# Tuning a minibinder against a nuclear transport factor 2 family protein

The target, a nuclear transport factor 2 family protein from the Terrabacteria group: MIDETMKTLTEELISRGTSYDIDFLKRVYADNLKFVRILPDNTVQILSKQDNIDFFQALKDSGAAPLNTAHTILFADSDGEAGTIVLKRRMSQGSQEQDFLFTITWKKRSENWQIVQEIVAVLSE

The starting 82-residue minibinder: MSNSDKITTVITNLVWLLDMLNGNSSKKDEEFKTLEIYQDGKLVATLPVPKKLLDVIKPLIKRMKKRYDFEAKFSDEDLIEQ

The predicted pose of the binder on its target:
């Protein structure tokens, strides 16, 4: 069963992130966010909250069209204080579509949920 | 994170962004400027940047320089300032 809280939180993130809602991203990402990018050669990169915000700000400033919101939830579970969701997105990168695997860890801080870790991997075909 | 890992993160983040932006208009944007990235006075990377994206890439580099220790310039220009 897919946890409804993780689903609702993550679908809002997708909707807002793909439309470059920078203020939303600043609120939902924890200040100590660990953003992990895994490249096709298995190289691992660690990016900060500010790195991620700057990346999305650059996309917004470029006038890029909104990103594709399509996704498939593969796993979602929570205990009401913390949760994890795993989803796949198929997005364009350069001239090709690629599958991206996202693992997002949410934590409840006071009355609000924030993302404390996000891992994005490019899946090989 | 080591200095080698940090400069690699800078370079790769720029490459990733440019790849996302160029995939939709590659044939139309044949005019490019070369972005040069330096660490400790040594050239460590060069990236072709479409001229239409200079107003996006320059501010991004200025923001990255607040968190990462590197210098950058476009060919025939001065180093990008913070």
């Amino acid at each position: 069963m897919i946890d409804e809280t993780m689903k609702t939180l993550t679908e809002e993130l997708i909707s807002r992130g793909t439309s470059y809602d920078i203020d939303f991203l600043k609120r939902v990402y924890a200040d100590n966010l660990k953003f992990v990018r895994i490249l096709p050669d298995n190289t691992v990169q660690i990016l900060s909250k500010q790195d991620n915000i700057d990346f999305f700000q650059a996309l917004k400033d470029s006038g890029a069209a909104p990103l594709n919101t399509a996704h498939t939830i593969l796993f979602a579970d929570s205990d009401g204080e913390a949760g994890t969701i795993v989803l796949k997105r198929r997005m364009s990168q350069g001239s090709q579509e690629q599958d991206f695997l996202f693992t997002i860890t949410w934590k409840k801080r006071s009355e609000n949920w924030q993302i404390v870790q996000e891992i994005v991997a490019v899946l090989s075909e | 994170m080591s200095n080698s890992d940090k400069i690699t993160t800078v370079i790769t983040n720029l490459v990733w962004l440019l790849d996302m932006l160029n995939g939709n208009s590659s044939k139309k944007d044949e005019e490019f400027k070369t972005l040069e990235i330096y660490q400790d006075g040594k050239l460590v990377a060069t990236l072709p940047v479409p001229k239409k994206l200079l107003d996006v890439i320059k501010p991004l580099i200025k923001r990255m320089k607040k968190r990462y220790d590197f210098e950058a310039k476009f060919s025939d220009e001065d180093l990008i300032e913070q």

The site spans a target helix and neighbouring strands. From the binder's first helix, Trp16 lies among target Arg37, Leu39, Phe55, Gln93, Phe100 and Val122, while binder Leu17, Met20 and Leu21 cover the hydrophobic patch around target Phe55 and Leu59. The binder's second helix brings Arg63 and Arg67, followed by loop residue Tyr68, to the target's acidic Asp51 and Asp54.

All structures and outcomes here are computed, not measured. Each trial mutates the template, meaning the best design so far, and is compared with it.

## Trial 1: T8S/N13S/D55N

The T8S/N13S/D55N variant shows improved predicted binding and becomes the template. Ser8 gains a backbone hydrogen bond with target Gln45, and Ser13 keeps asparagine's hydrogen bond to target Arg37, which binder Thr9 and Thr12 now also engage. Binder position 55 makes no lasting contact, so the smaller serines may be letting the first helix settle against the strands.

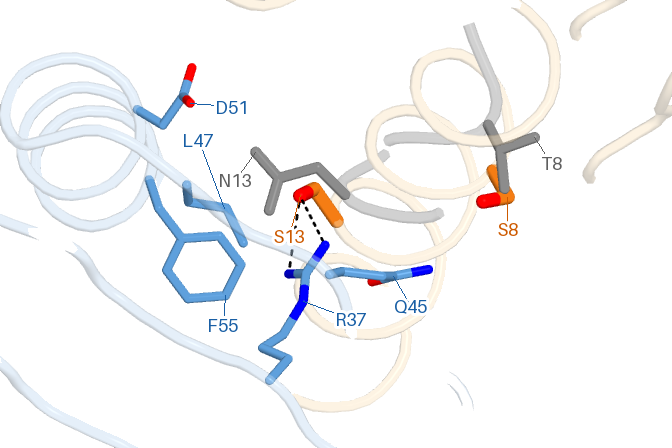
N13S and T8S, old side chains gray and new orange, with target residues including Arg37 and Gln45 in blue. The close-ups each come from a single predicted structure, whose polar contacts are dashed; the description keeps to bonds found in a majority of the models.

## Trial 2: N22D/G23D/R63K

The modeled complex suggests that N22D/G23D/R63K greatly loosens binding. Lys63 still touches target Asp54 but loses arginine's salt bridge. Asp22 reaches target Gly94, while Asp23 finds no steady partner. The missing bridge is a plausible cause, though the added negative charge may contribute.

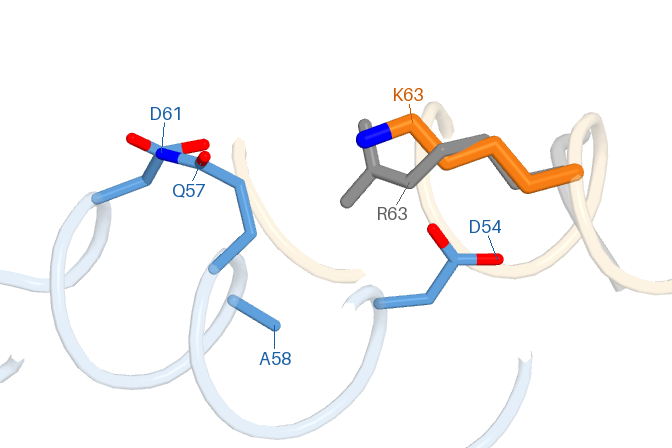
R63K beside target Asp54 and Asp61.

## Trial 3: L17R/L53V/R67Y

The predicted effect of L17R/L53V/R67Y is strongly detrimental. No reliable pose emerges, so we can reason only from the old contacts. Arg17 would put a charge against target Phe55, Ala58 and Leu59, and Tyr67 cannot replace the salt bridges to target Asp51 and Asp54.

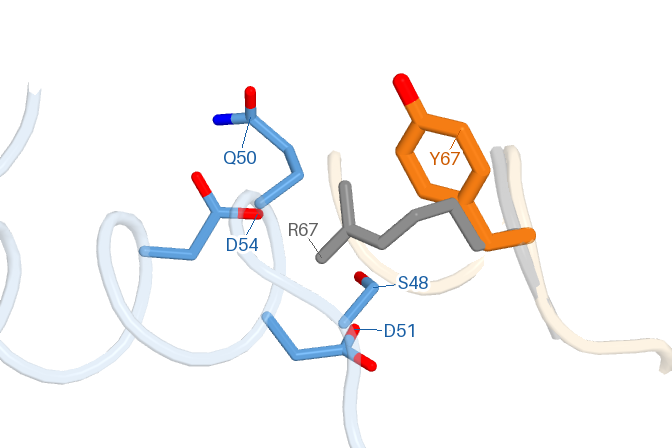
R67Y laid onto the template's pose, near target Asp51 and Asp54.

## Trial 4: D19R/R63Y/R67K

For D19R/R63Y/R67K, the computed call is far worse, and the binder's placement is uncertain. Arg19 reverses a charge beside target Gln93 and Gly94, and both arginines facing target Asp54 disappear. Lys67 stays positive, but that appears insufficient in this combination.

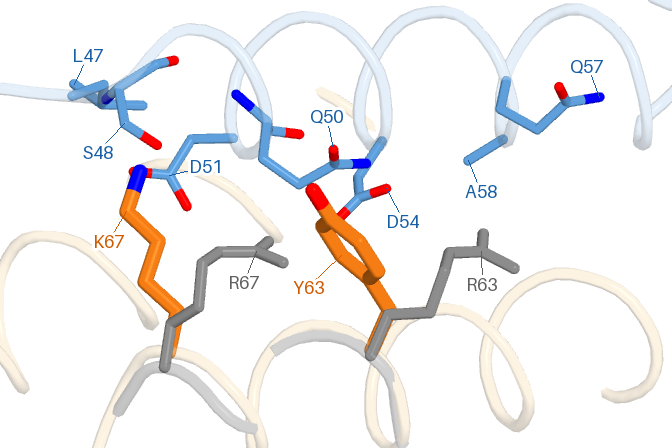
R67K and R63Y laid onto the template's pose, near target Asp51 and Asp54.

## Trial 5: L21R/L60A/R67H

L21R/L60A/R67H likely disfavors complex formation severely, leaving no dependable pose. In the template, Leu21 rests on target Leu59 and Ser62, and Leu60 on target Asp54. Charging one leucine and shortening the other could spoil that packing, while a mostly neutral His67 is a poor salt-bridge partner.

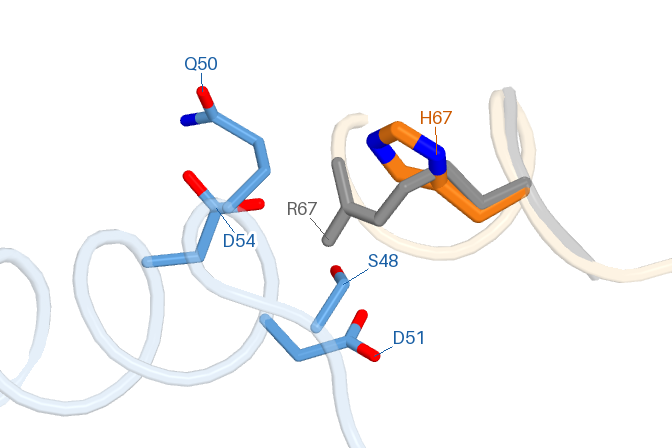
R67H overlaid on the template's pose, beside target Asp51 and Asp54.

## Trial 6: S13G/L17R/R67A

The S13G/L17R/R67A variant shows sharply reduced predicted binding and no settled orientation. Glycine removes the hydroxyl that bonds to target Arg37 and tends to destabilize helices. Arg17 again faces the target's hydrophobic patch, and Ala67 offers its aspartates nothing. Any of these could matter.

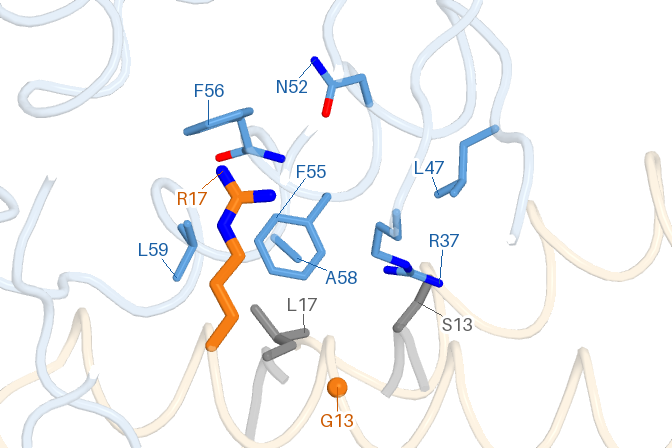
L17R and S13G overlaid on the template's pose, near target Arg37, Phe55 and Leu59.

## Trial 7: T9L/S13E/L17I

The modeled complex suggests that T9L/S13E/L17I loosens binding substantially. Leu9 lies against target Gln45 and Leu47 but loses the backbone hydrogen bond with target Arg37. Glu13 forms a salt bridge to that arginine, and Ile17 keeps leucine's partners. These reasonable-looking contacts do not explain so large a drop.

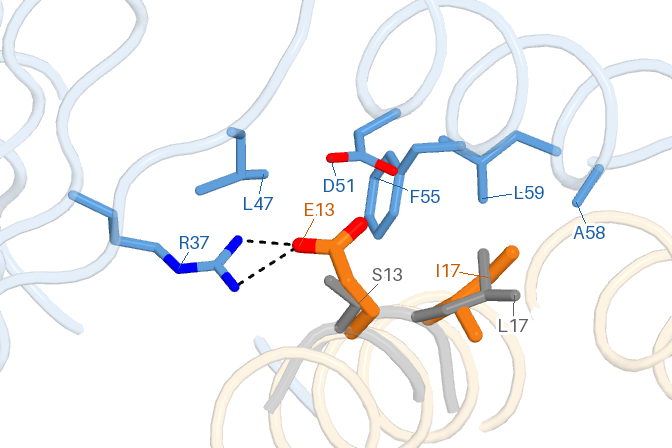
L17I and S13E with target Arg37, Phe55 and Leu59.

## Trial 8: S13T/R67F/Y68L

The computed effect of S13T/R67F/Y68L is highly detrimental, with no trustworthy pose. Thr13 retains a hydroxyl, but Phe67 and Leu68 cannot supply the salt bridge and hydrogen bond that target Asp51 had. Hydrocarbon side chains probably suit this acidic surface poorly.

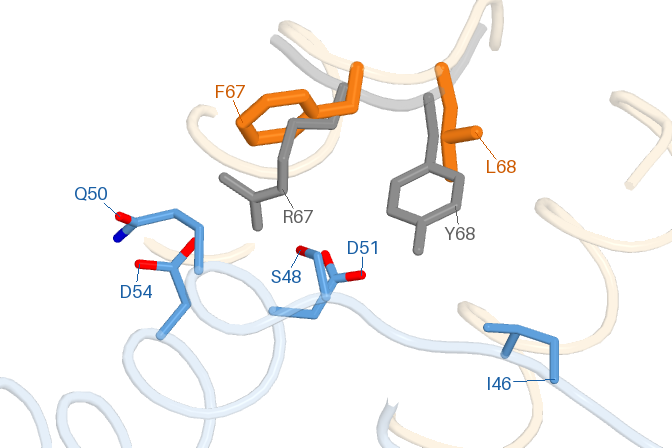
R67F and Y68L laid onto the template's pose, near target Gln50, Asp51 and Asp54.

## Trial 9: L53Q/R67G/Y68F

For L53Q/R67G/Y68F, the prediction is far worse, and the interface is undefined. Binder Leu53 only grazes target Ser62, so suspicion falls on the other mutations. Gly67 removes the charged side chain and Phe68 the hydroxyl, both partners of target Asp51.

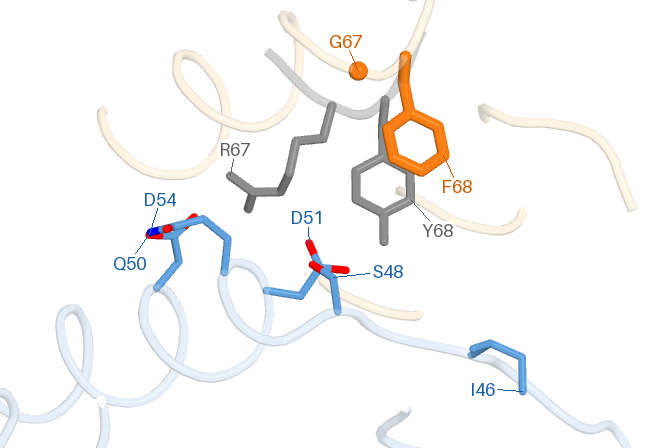
R67G and Y68F overlaid on the template's pose, near target Asp51 and Asp54.

## Trial 10: T12V/L21V/R67I

T12V/L21V/R67I likely disfavors complex formation strongly, and the binder cannot be placed reliably. Val12 lacks the hydroxyl that bonds to target Gln45, Val21 has less reach toward target Leu59, and Ile67 cannot form salt bridges. Their individual costs cannot be separated.

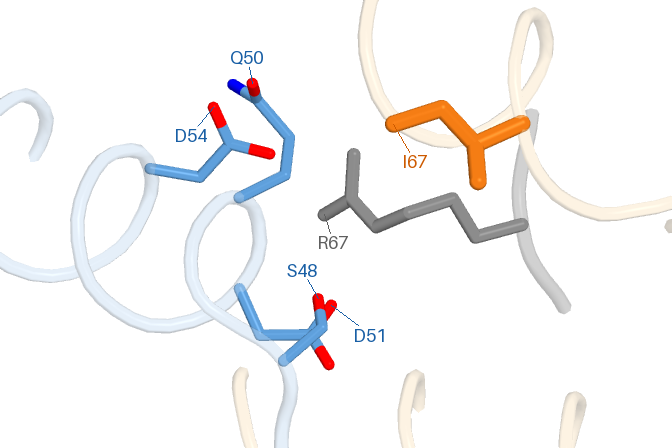
R67I with target Gln50, Asp51 and Asp54.

## Trial 11: M20L/L53F/V56I

The M20L/L53F/V56I variant shows essentially unchanged predicted binding and is not carried forward. Leu20 keeps methionine's contacts with target Phe55, Leu59 and Leu67. Ile56 still meets target Ala58, Asp61 and Ser62, and Phe53 remains peripheral. These hydrophobic exchanges seem tolerated together.

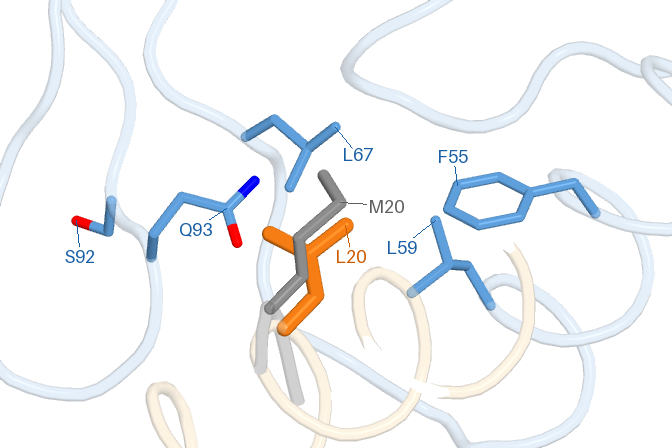
M20L against target Phe55, Leu59 and Leu67.

## Trial 12: L21V/L53Y/R63I

Modeling suggests that L21V/L53Y/R63I greatly loosens binding, with no convincing pose. Binder Arg67 is intact, but Ile63 cannot bridge to target Asp54. That echoes trial 2, although shortening binder Leu21 or placing tyrosine near target Ser62 may also hurt.

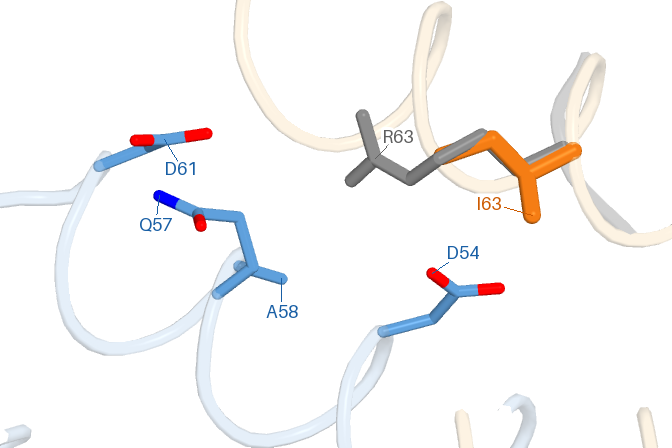
R63I laid onto the template's pose, near target Asp54 and Asp61.

## Trial 13: T9I/M20I/N24Q

The predicted effect of T9I/M20I/N24Q is favorable, and this variant becomes the template. Ile9 adds packing against target Gln45 while keeping the backbone hydrogen bond with target Arg37. Ile20 gives up target Leu67 but stays on Phe55 and Leu59. Where Asn24 had no stable contact, the longer Gln24 reaches the target loop at Ala64 and Ala65, hydrogen-bonding to the latter's backbone. The gain plausibly comes from securing both ends of the first helix, though no mutation is tested alone.

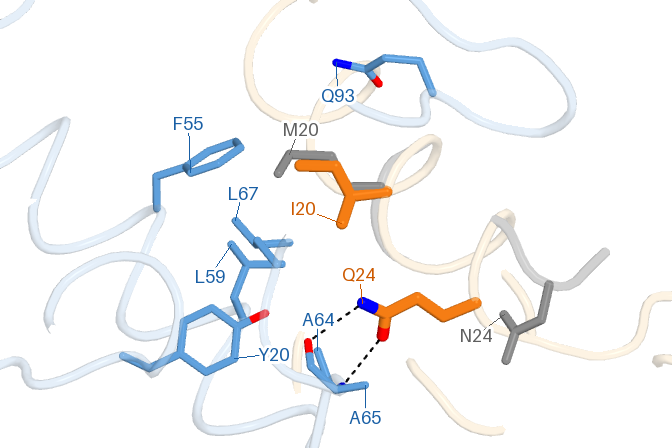
M20I and N24Q with target Phe55, Leu59, Ala64 and Ala65.

## Trial 14: S8P/L17V/Y68K

For S8P/L17V/Y68K, the computed call is far worse, without a dependable pose. Proline removes the serine hydroxyl that bonds to target Gln45 and may distort the helix. Val17 would cover less of the target's hydrophobic patch, and Lys68 replaces the ring lying against target Asp51.

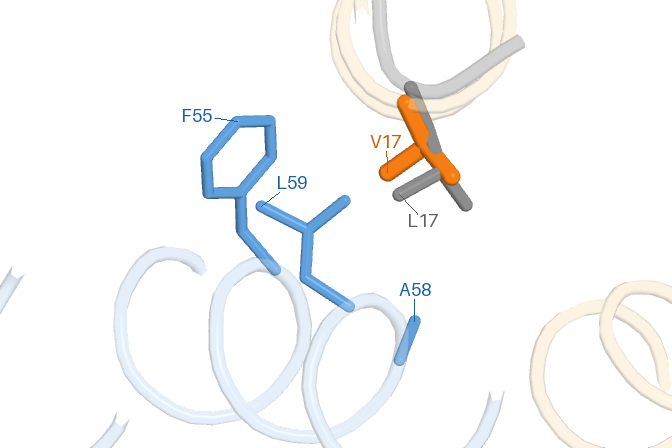
L17V with target Phe55, Ala58 and Leu59.

## Trial 15: L17I/V56A/Y68F

L17I/V56A/Y68F likely disfavors complex formation by a wide margin. Ile17 and Ala56 both lose target Ala58, and Phe68 loses the hydrogen bond to target Asp51. Elsewhere, binder Ile20 leaves target Phe55 and binder Leu21 leaves target Leu59, suggesting that these modest substitutions together shift how the binder sits.

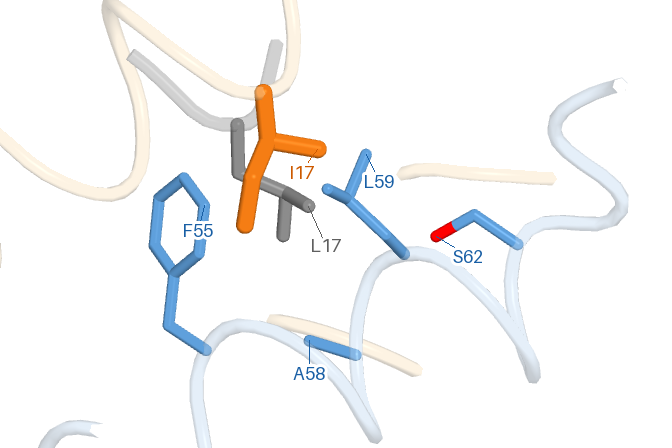
L17I with target Phe55, Ala58, Leu59 and Ser62.

## Trial 16: T12S/L17H/V56L

The T12S/L17H/V56L variant shows reduced predicted binding. Ser12 keeps the hydrogen bond to target Gln45 but loses threonine's packing there and on target Arg37. His17 retains leucine's partners, while Leu56 holds only target Ser62. New contacts, such as binder Leu60 on target Phe55, apparently fail to compensate.

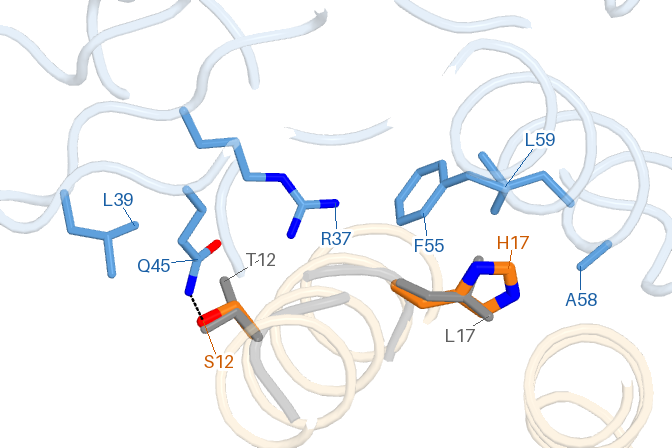
L17H and T12S with target Arg37, Gln45, Phe55 and Leu59.

## Trial 17: T12I/S13Y/L17I

Modeling suggests that T12I/S13Y/L17I loosens binding severely, leaving the pose unresolved. The Ile12 side chain cannot hydrogen-bond to target Gln45, and Tyr13 may crowd target Arg37. Ile17 again accompanies a large loss, so branching near the backbone may fit poorly there, though it never appears alone.

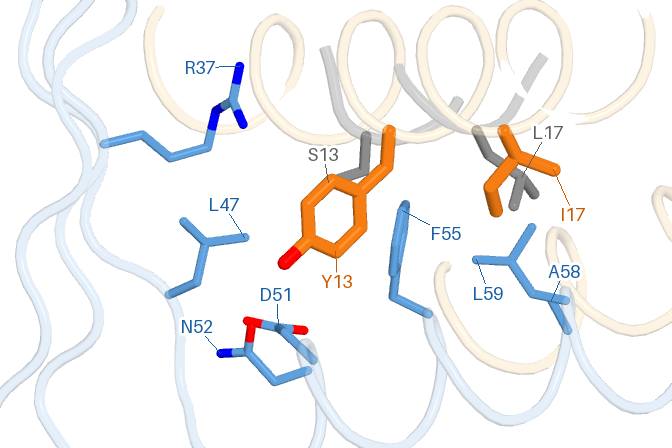
S13Y and L17I with target Arg37, Phe55 and Leu59.

## The final design: T8S/T9I/N13S/M20I/N24Q/D55N

The best design carries the mutations of trials 1 and 13. It has a confidently modeled interface and is predicted to bind far better than the start.

Its sequence: MSNSDKISIVITSLVWLLDILNGQSSKKDEEFKTLEIYQDGKLVATLPVPKKLLNVIKPLIKRMKKRYDFEAKFSDEDLIEQ

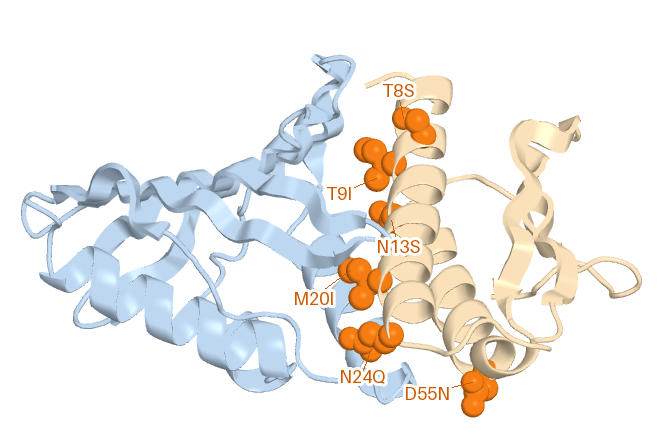
The final complex, target pale blue and binder pale orange, with side chains that differ from the start as orange spheres.

## What this target wants

The predictions favor a hydrophobic centre with polar anchors around it. Binder Trp16, never varied, lies between the target's strands and helix. Binder Leu17, Ile20, Leu21 and Val56 cover the target helix from Phe55 to Ser62, with position 20 also accepting methionine or leucine.

Toward target Arg37 and Gln45, the favored binder has small hydroxyl side chains at 8, 12 and 13, and isoleucine at 9. At the other end of that helix, Gln24 reaches the backbone of target Ala65. Target Asp51 and Asp54 are best matched by binder Arg63, Arg67 and Tyr68.

Because mutations come in groups, individual preferences remain inferences. Still, the predictions argue against replacing either arginine or Tyr68, substituting Leu17, shortening or charging Leu21, and putting a bulky side chain at binder position 13.